Engineer: How does a binder grip a surface where greasy side chains lie among acidic ones? The target is the putative gamma-glutamylcyclotransferase VC_2546.

Target sequence: MQHLVFVYGTLRHGESNHTYLQHSQLLGQFETKPEYALYDLGAYPGLVEGHQSVHGEVYLVDEHTLAQLDILEDVPVEYRRDTIETPFGTAWIYIYQETHRLHSLIDSGDWCQRV

Starting 76-residue minibinder: MSEEERRRRIEAEREQLAERREARVALIAAIMAGASKEIIEELAERLEEVGERPLSEEERRQIRRFIEEVRASVNQ

Here is the predicted structure of the unmutated complex.
């Protein structure tokens, strides 16, 4: 079974955990509606509801890959899966749940432009 | 609280989060490599140590399901 996943952080092309998606098809880049907020947690970001457009990428992943991502993201404790509409279809998005750890907004809405 | 104290607390939290993430990466890598049950259990115990809580039954089921999926997908 195939899934769409919207990734906005370390899973993006060129980022530290991208190898989890090395065999998944990139469908394209996508910038969300201004309905989120992207925070810097140091080694990786967290995303919640807010008023930013967030930059990311949509991948077509199999069940095997999705299971790896869920473990990486500590679902359902640290993150939960929700859905987002994209031009490629409905995709999973990982929503951060430990909101007390959100201190540093990434003003650009783009993990790759966080400096 | 001083700005320096706040900064130090945030930095310490980020280090803890990095350790938590690294422990999960190690567990996934071990499962993908076909590691023994004993090694997987040690890595799961490491997750409990860095997270400072026991793994829930749902988390344990998720790990077991992933192991089964990897074993089912392994081909010669």
């Amino acid at each position: 079974m195939q899934h769409l996943v919207f990734v906005y952080g370390t899973l993006r092309h060129g980022e530290s955990n991208h190898t989890y998606l090395q065999h998944s098809q990139l469908l394209g880049q996508f910038e969300t509606k201004p309905e989120y907020a992207l925070y810097d947690l140091g080694a990786y970001p967290g995303l919640v509801e807010g008023h930013q457009s967030v930059h990311g990428e949509v991948y077509l992943v199999d069940e095997h890959t999705l299971a790896q991502l869920d473990i990486l993201e500590d679902v359902p404790v640290e993150y939960r899966r929700d859905t987002i509409e994209t031009p490629f279809g409905t995709a999973w998005i990982y929503i951060y749940q430990e909101t007390h750890r959100l201190h540093s907004l990434i003003d650009s809405g783009d993990w790759c432009q966080r400096v | 609280m001083s700005e320096e104290e706040r900064r130090r607390r945030i930095e310490a939290e980020r280090e803890q989060l990095a350790e938590r993430r690294e422990a999960r990466v190690a567990l996934i890598a071990a499962i993908m490599a076909g590691a023994s049950k004993e090694i997987i259990e040690e890595l799961a115990e490491r997750l409990e140590e860095v997270g400072e809580r026991p793994l829930s039954e749902e988390e344990r089921r998720q790990i077991r399901r992933f192991i089964e999926e990897v074993r089912a997908s392994v081909n010669q």

Analyst: It has to cover nonpolar groups without stranding charges away from water. All structures and outcomes here are computed predictions, untested by experiment.

Engineer: In the first round, how does a binder with lysine in place of Glu13 compare with the start in affinity?

Analyst: It is predicted to fall far short. Glu13 forms a salt bridge with target Arg101 and a hydrogen bond to target His103. Lysine keeps neither, probably because the arginine repels it.

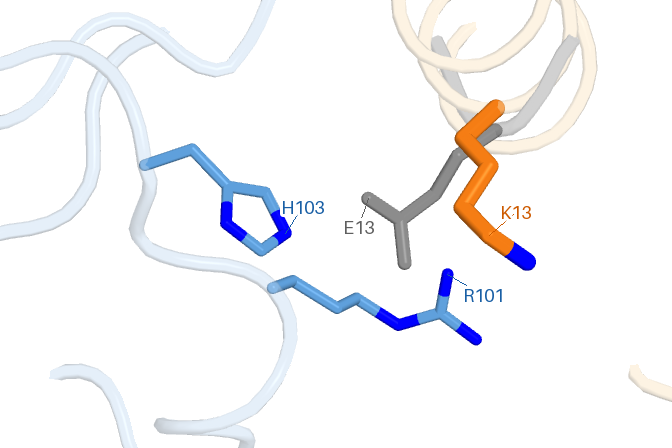
Lysine (orange) in place of Glu13 (gray), with target Arg101 and His103 (blue). These views use one predicted model apiece and draw its polar contacts as dashes; the text counts only contacts that most of the models share.

Engineer: Do tyrosine in place of Ile28 and proline in place of Glu59 weaken or strengthen binding?

Analyst: They greatly weaken predicted binding. Ile28 nestles against target Tyr20, Ile71 and Leu72; tyrosine keeps only Ile71 and adds Gln68. Proline removes a like charge near target Asp74 but may strain the third helix. Either mutation could be responsible.

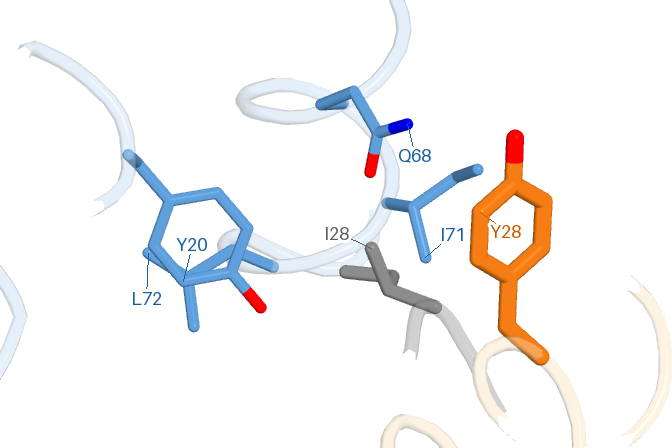
Tyrosine in place of Ile28, with target Tyr20, Gln68, Ile71 and Leu72.

Engineer: Does tyrosine in place of Arg24 enhance binding?

Analyst: No, modelled binding drops sharply. Arg24 pairs with target Asp74 and hydrogen-bonds to the backbone of target Ile71. Losing its charge plausibly hurts, but the variant's placement is too uncertain to read contacts from.

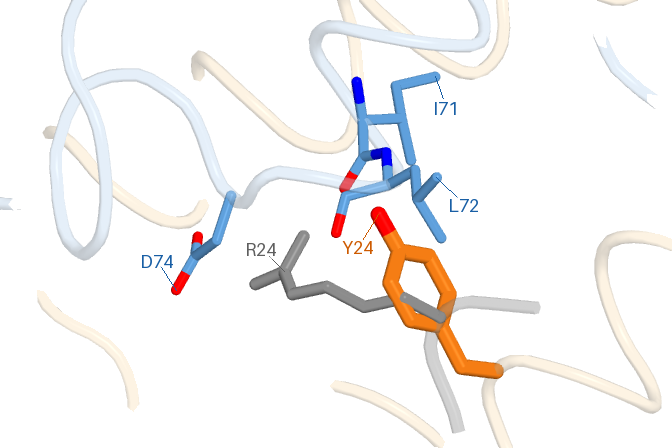
Tyrosine in place of Arg24, laid onto the earlier pose, with target Ile71, Leu72 and Asp74.

Engineer: Is it true that glutamate in place of Arg14, with tryptophan in place of Leu17, binds more poorly?

Analyst: Yes, according to the prediction. Glutamate still touches target Leu41 and Gly42 but loses hydrogen bonds to Ser104 and the Asp40 backbone. Tryptophan trades leucine's contacts with target Leu41 and Tyr44 for Glu78 and Glu98, perhaps being too bulky for the nonpolar patch. The two effects cannot be separated.

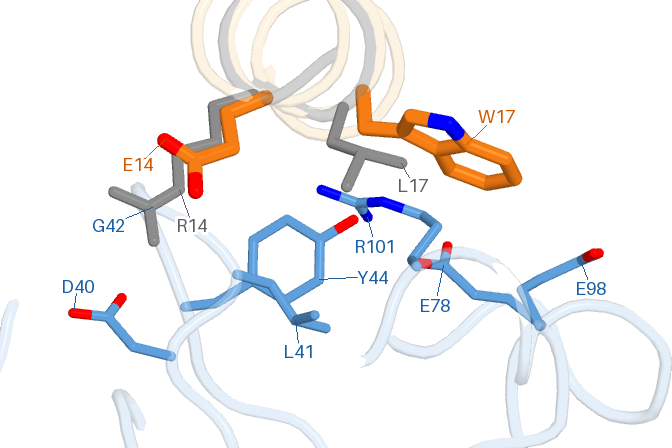
Tryptophan in place of Leu17 and glutamate in place of Arg14, with target residues including Asp40, Leu41, Tyr44 and Glu78.

Engineer: Could proline in place of Lys37 cost the binder some grip?

Analyst: No, the predicted grip stays as before. Neither residue at this second-helix position makes lasting contact with the target.

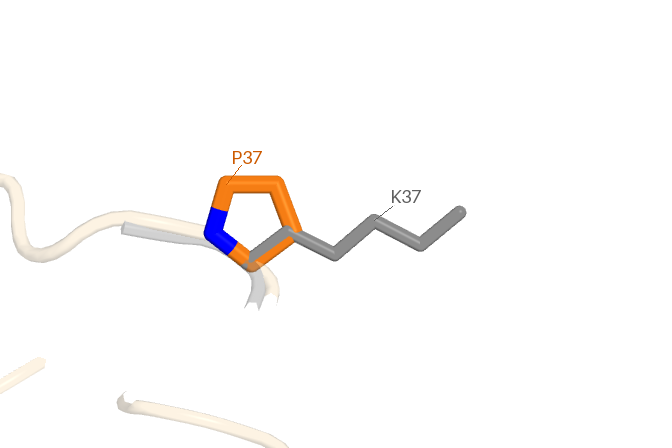
Proline in place of Lys37, with no target residue nearby.

Engineer: Is binding lower or higher with phenylalanine in place of Leu17 and glutamine in place of Arg21?

Analyst: Much lower, as modelled. Like tryptophan, phenylalanine loses target Leu41 and Tyr44, suggesting that rings fit poorly here. Glutamine stays against target Tyr44 and Leu72 but gives up the Glu73 salt bridge and a backbone hydrogen bond. This round isolates neither mutation.

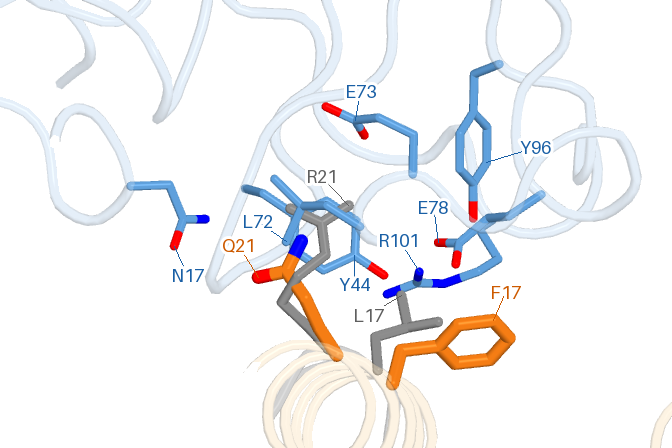
Glutamine in place of Arg21 and phenylalanine in place of Leu17, with target residues including Tyr44, Leu72, Glu73 and Arg101.

Engineer: How does leucine in place of Val25 compare with the best design so far, still the start?

Analyst: It falls short in predicted affinity. Valine, on the first helix, only grazes the target, whereas leucine presses against its Tyr20 and Leu72. The added contact does not explain the loss.

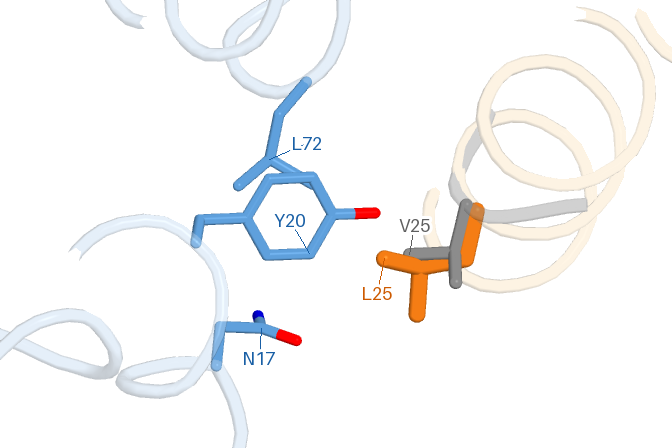
Leucine in place of Val25, with target Asn17, Tyr20 and Leu72.

Engineer: Does alanine in place of Glu69 weaken or strengthen binding?

Analyst: Neither; computed binding is steady. Both side chains merely brush target His64, so little seems to be at stake.

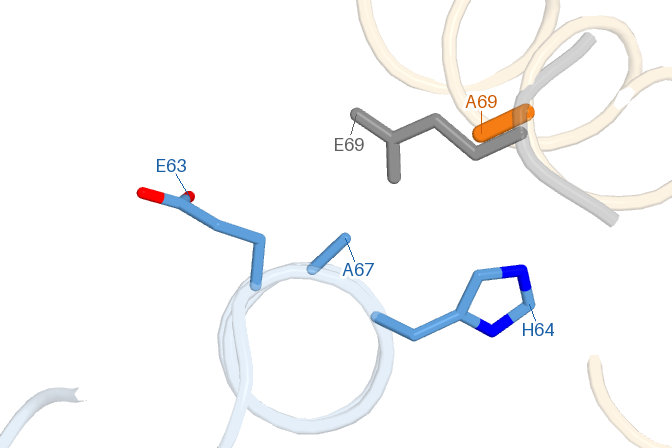
Alanine in place of Glu69, with target Glu63, His64 and Ala67.

Engineer: Does arginine in place of Ser73 enhance binding?

Analyst: Yes, predicted binding improves, making this the best design so far. Serine, on the third helix, has no stable partner. Arginine reaches target His64, which binder Phe66 now touches too. Its length probably extends the interface, and its charge may suit nearby target Asp62.

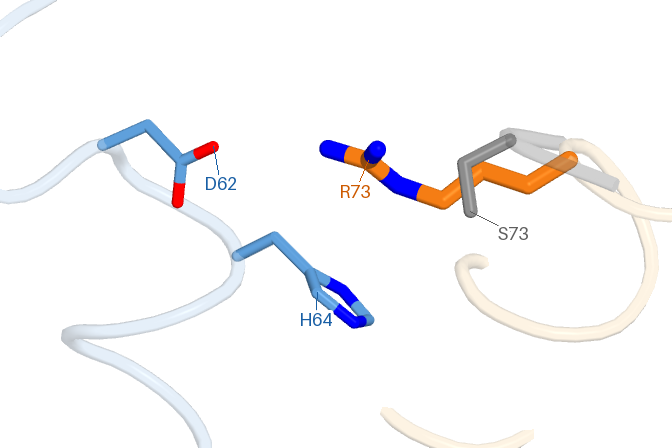
Arginine in place of Ser73, with target Asp62 and His64.

Engineer: With that carried forward, do alanine in place of Met32 and asparagine in place of Gln62 make binding poorer?

Analyst: No, it is predicted to be stronger, and both are kept. Alanine gives up methionine's contact with target His64, while asparagine preserves glutamine's hydrogen bond to the target's Val75 backbone. Binder Arg24 gains a salt bridge to target Glu78 and a hydrogen bond to the Leu72 backbone. The smaller residues may let the binder settle better, though neither earns the credit alone.

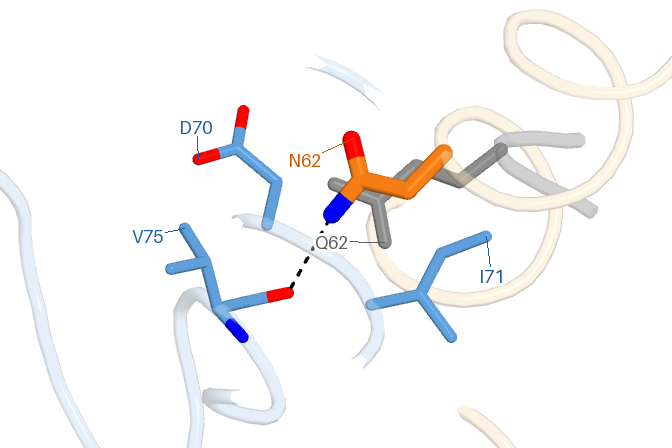
Asparagine in place of Gln62, with target Asp70, Ile71 and Val75.

Engineer: Could lysine in place of Arg6 and leucine in place of Arg21 loosen this new design's grip?

Analyst: No, the modelled grip holds. Arg6 only skims target His103, and lysine has no lasting contact. Leucine loses the bridge to target Glu73 but still covers Tyr44 and Leu72, suggesting that the bridge is dispensable. Neither mutation is kept.

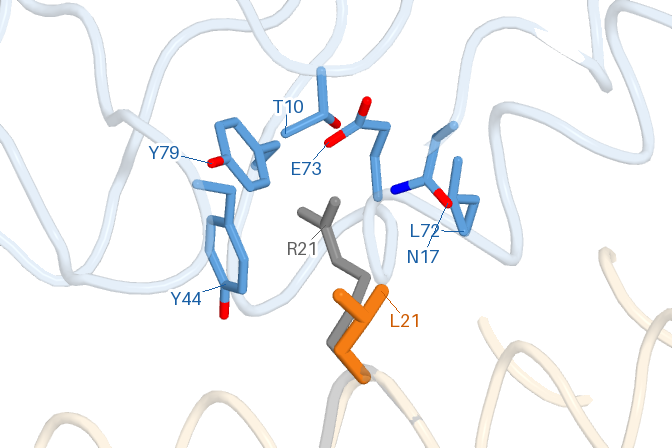
Leucine in place of Arg21, with target residues including Tyr44, Leu72 and Glu73.

Engineer: Is binding lower or higher with lysine in place of Arg21?

Analyst: Essentially the same in the prediction, so arginine stays. Lysine, also long and positive, retains target Tyr44, Leu72 and the Glu73 bridge. Its added hydrogen bond to the Leu72 backbone brings no evident gain.

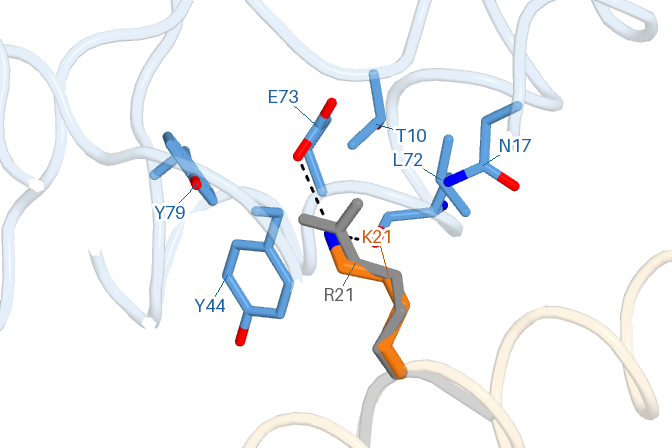
Lysine in place of Arg21, with target residues including Tyr44, Leu72 and Glu73.

Engineer: How does methionine in place of Phe66 compare with the best design so far?

Analyst: It matches closely in predicted affinity and is not adopted. Methionine loses target His64 but still lies against Ala67, Gln68 and Ile71, so a flexible nonpolar chain apparently serves as well as the ring.

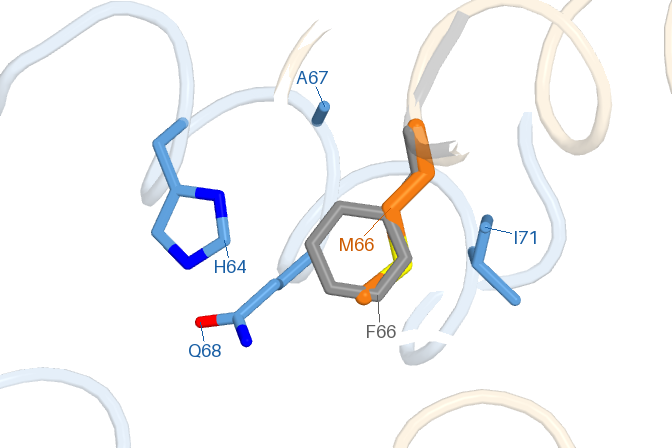
Methionine in place of Phe66, with target His64, Ala67, Gln68 and Ile71.

Engineer: Does histidine in place of Arg14 weaken or strengthen binding?

Analyst: Neither; expected binding is steady, and arginine remains. Histidine touches target Leu41 and Gly42 without arginine's hydrogen bonds. Losing those bonds is therefore unlikely to explain the earlier round with glutamate here.

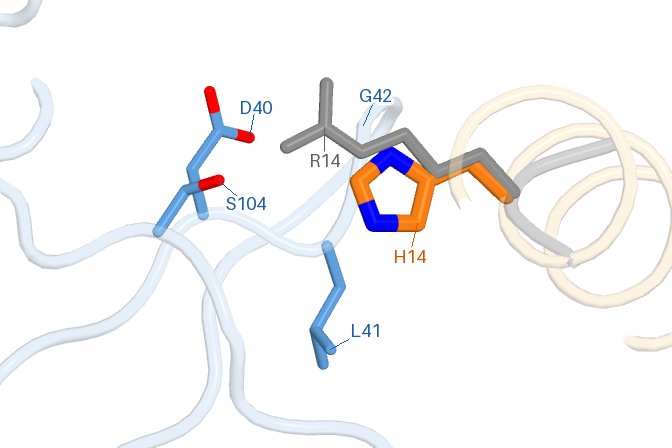
Histidine in place of Arg14, with target Asp40, Leu41, Gly42 and Ser104.

Engineer: Does glutamate in place of Gln16 enhance binding?

Analyst: No, predicted binding is unaltered, so glutamine stays. A glancing contact with target Arg101 becomes a salt bridge, and binder Arg20 gains bridges to target Asp74 and Glu78. Such pairs may barely repay the cost of shedding water.

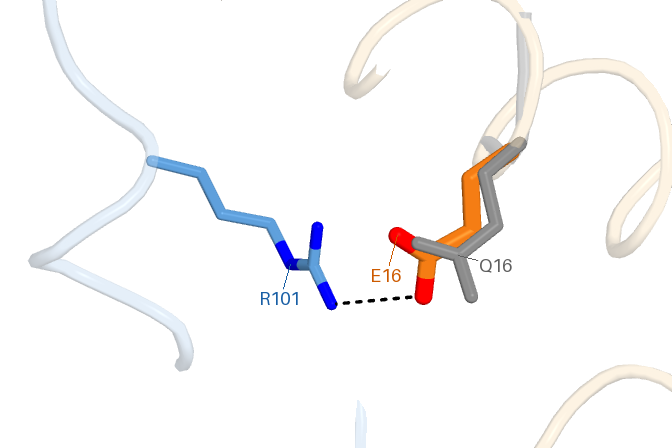
Glutamate in place of Gln16, with target Arg101.

Engineer: Is binding poorer with glutamate in place of Ile63 and leucine in place of Arg73?

Analyst: Yes, it is predicted to be far poorer. Arg73 now bridges to target Asp62 and rests on His64; leucine does neither. Ile63 hardly meets target Ile71, and glutamate finds no partner, but its charge could disturb the binder's own packing. Binder Leu17 and Arg24 also lose contacts, and the blame cannot be divided between the mutations.

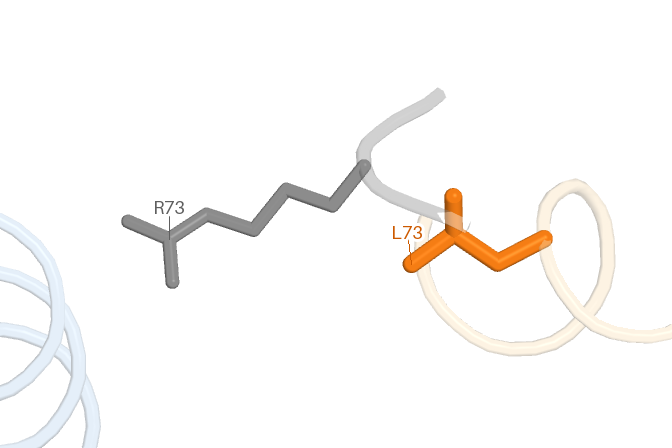
Leucine in place of Arg73, with the old binder laid onto the new pose and no target residue close enough to draw.

Engineer: Which design is best overall?

Analyst: The one with arginine in place of Ser73, alanine in place of Met32 and asparagine in place of Gln62. Its predicted binding is far better than at the start, and its interface is confidently modelled.

Final sequence: MSEEERRRRIEAEREQLAERREARVALIAAIAAGASKEIIEELAERLEEVGERPLSEEERRNIRRFIEEVRARVNQ

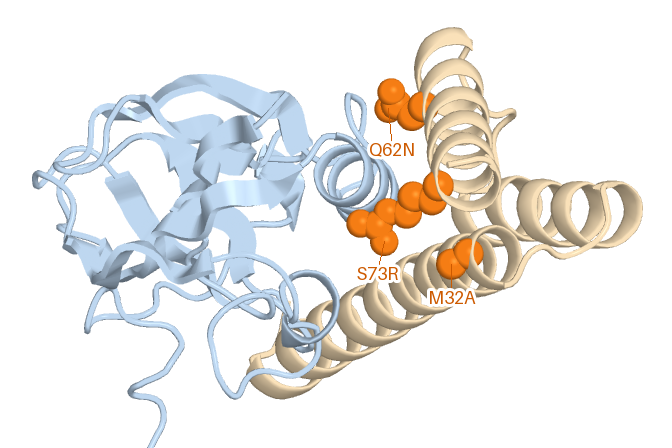
The final complex, with the target pale blue, the binder pale orange and the changed side chains as orange spheres.

Engineer: What does this target want from a binder?

Analyst: On the binder's first helix, the predictions favor acidic Glu13 facing target Arg101 and His103, and basic Arg24 facing target Asp74 and Glu78. Paired mutations suggest keeping aliphatic Leu17 against target Leu41 and Tyr44, and Ile28 against target Tyr20, Ile71 and Leu72. Binder positions 14 and 21 tolerate some substitutions that preserve their packing.

On the third helix, they favor a nonpolar residue at 66 and arginine at 73, beside target Asp62 and His64. The shorter binder residues Ala32 and Asn62 are favored together. They argue against lysine at binder position 13, tyrosine at 24 and leucine at 25 and, less certainly, against rings at 17 or 28, proline at 59 and glutamate at 63.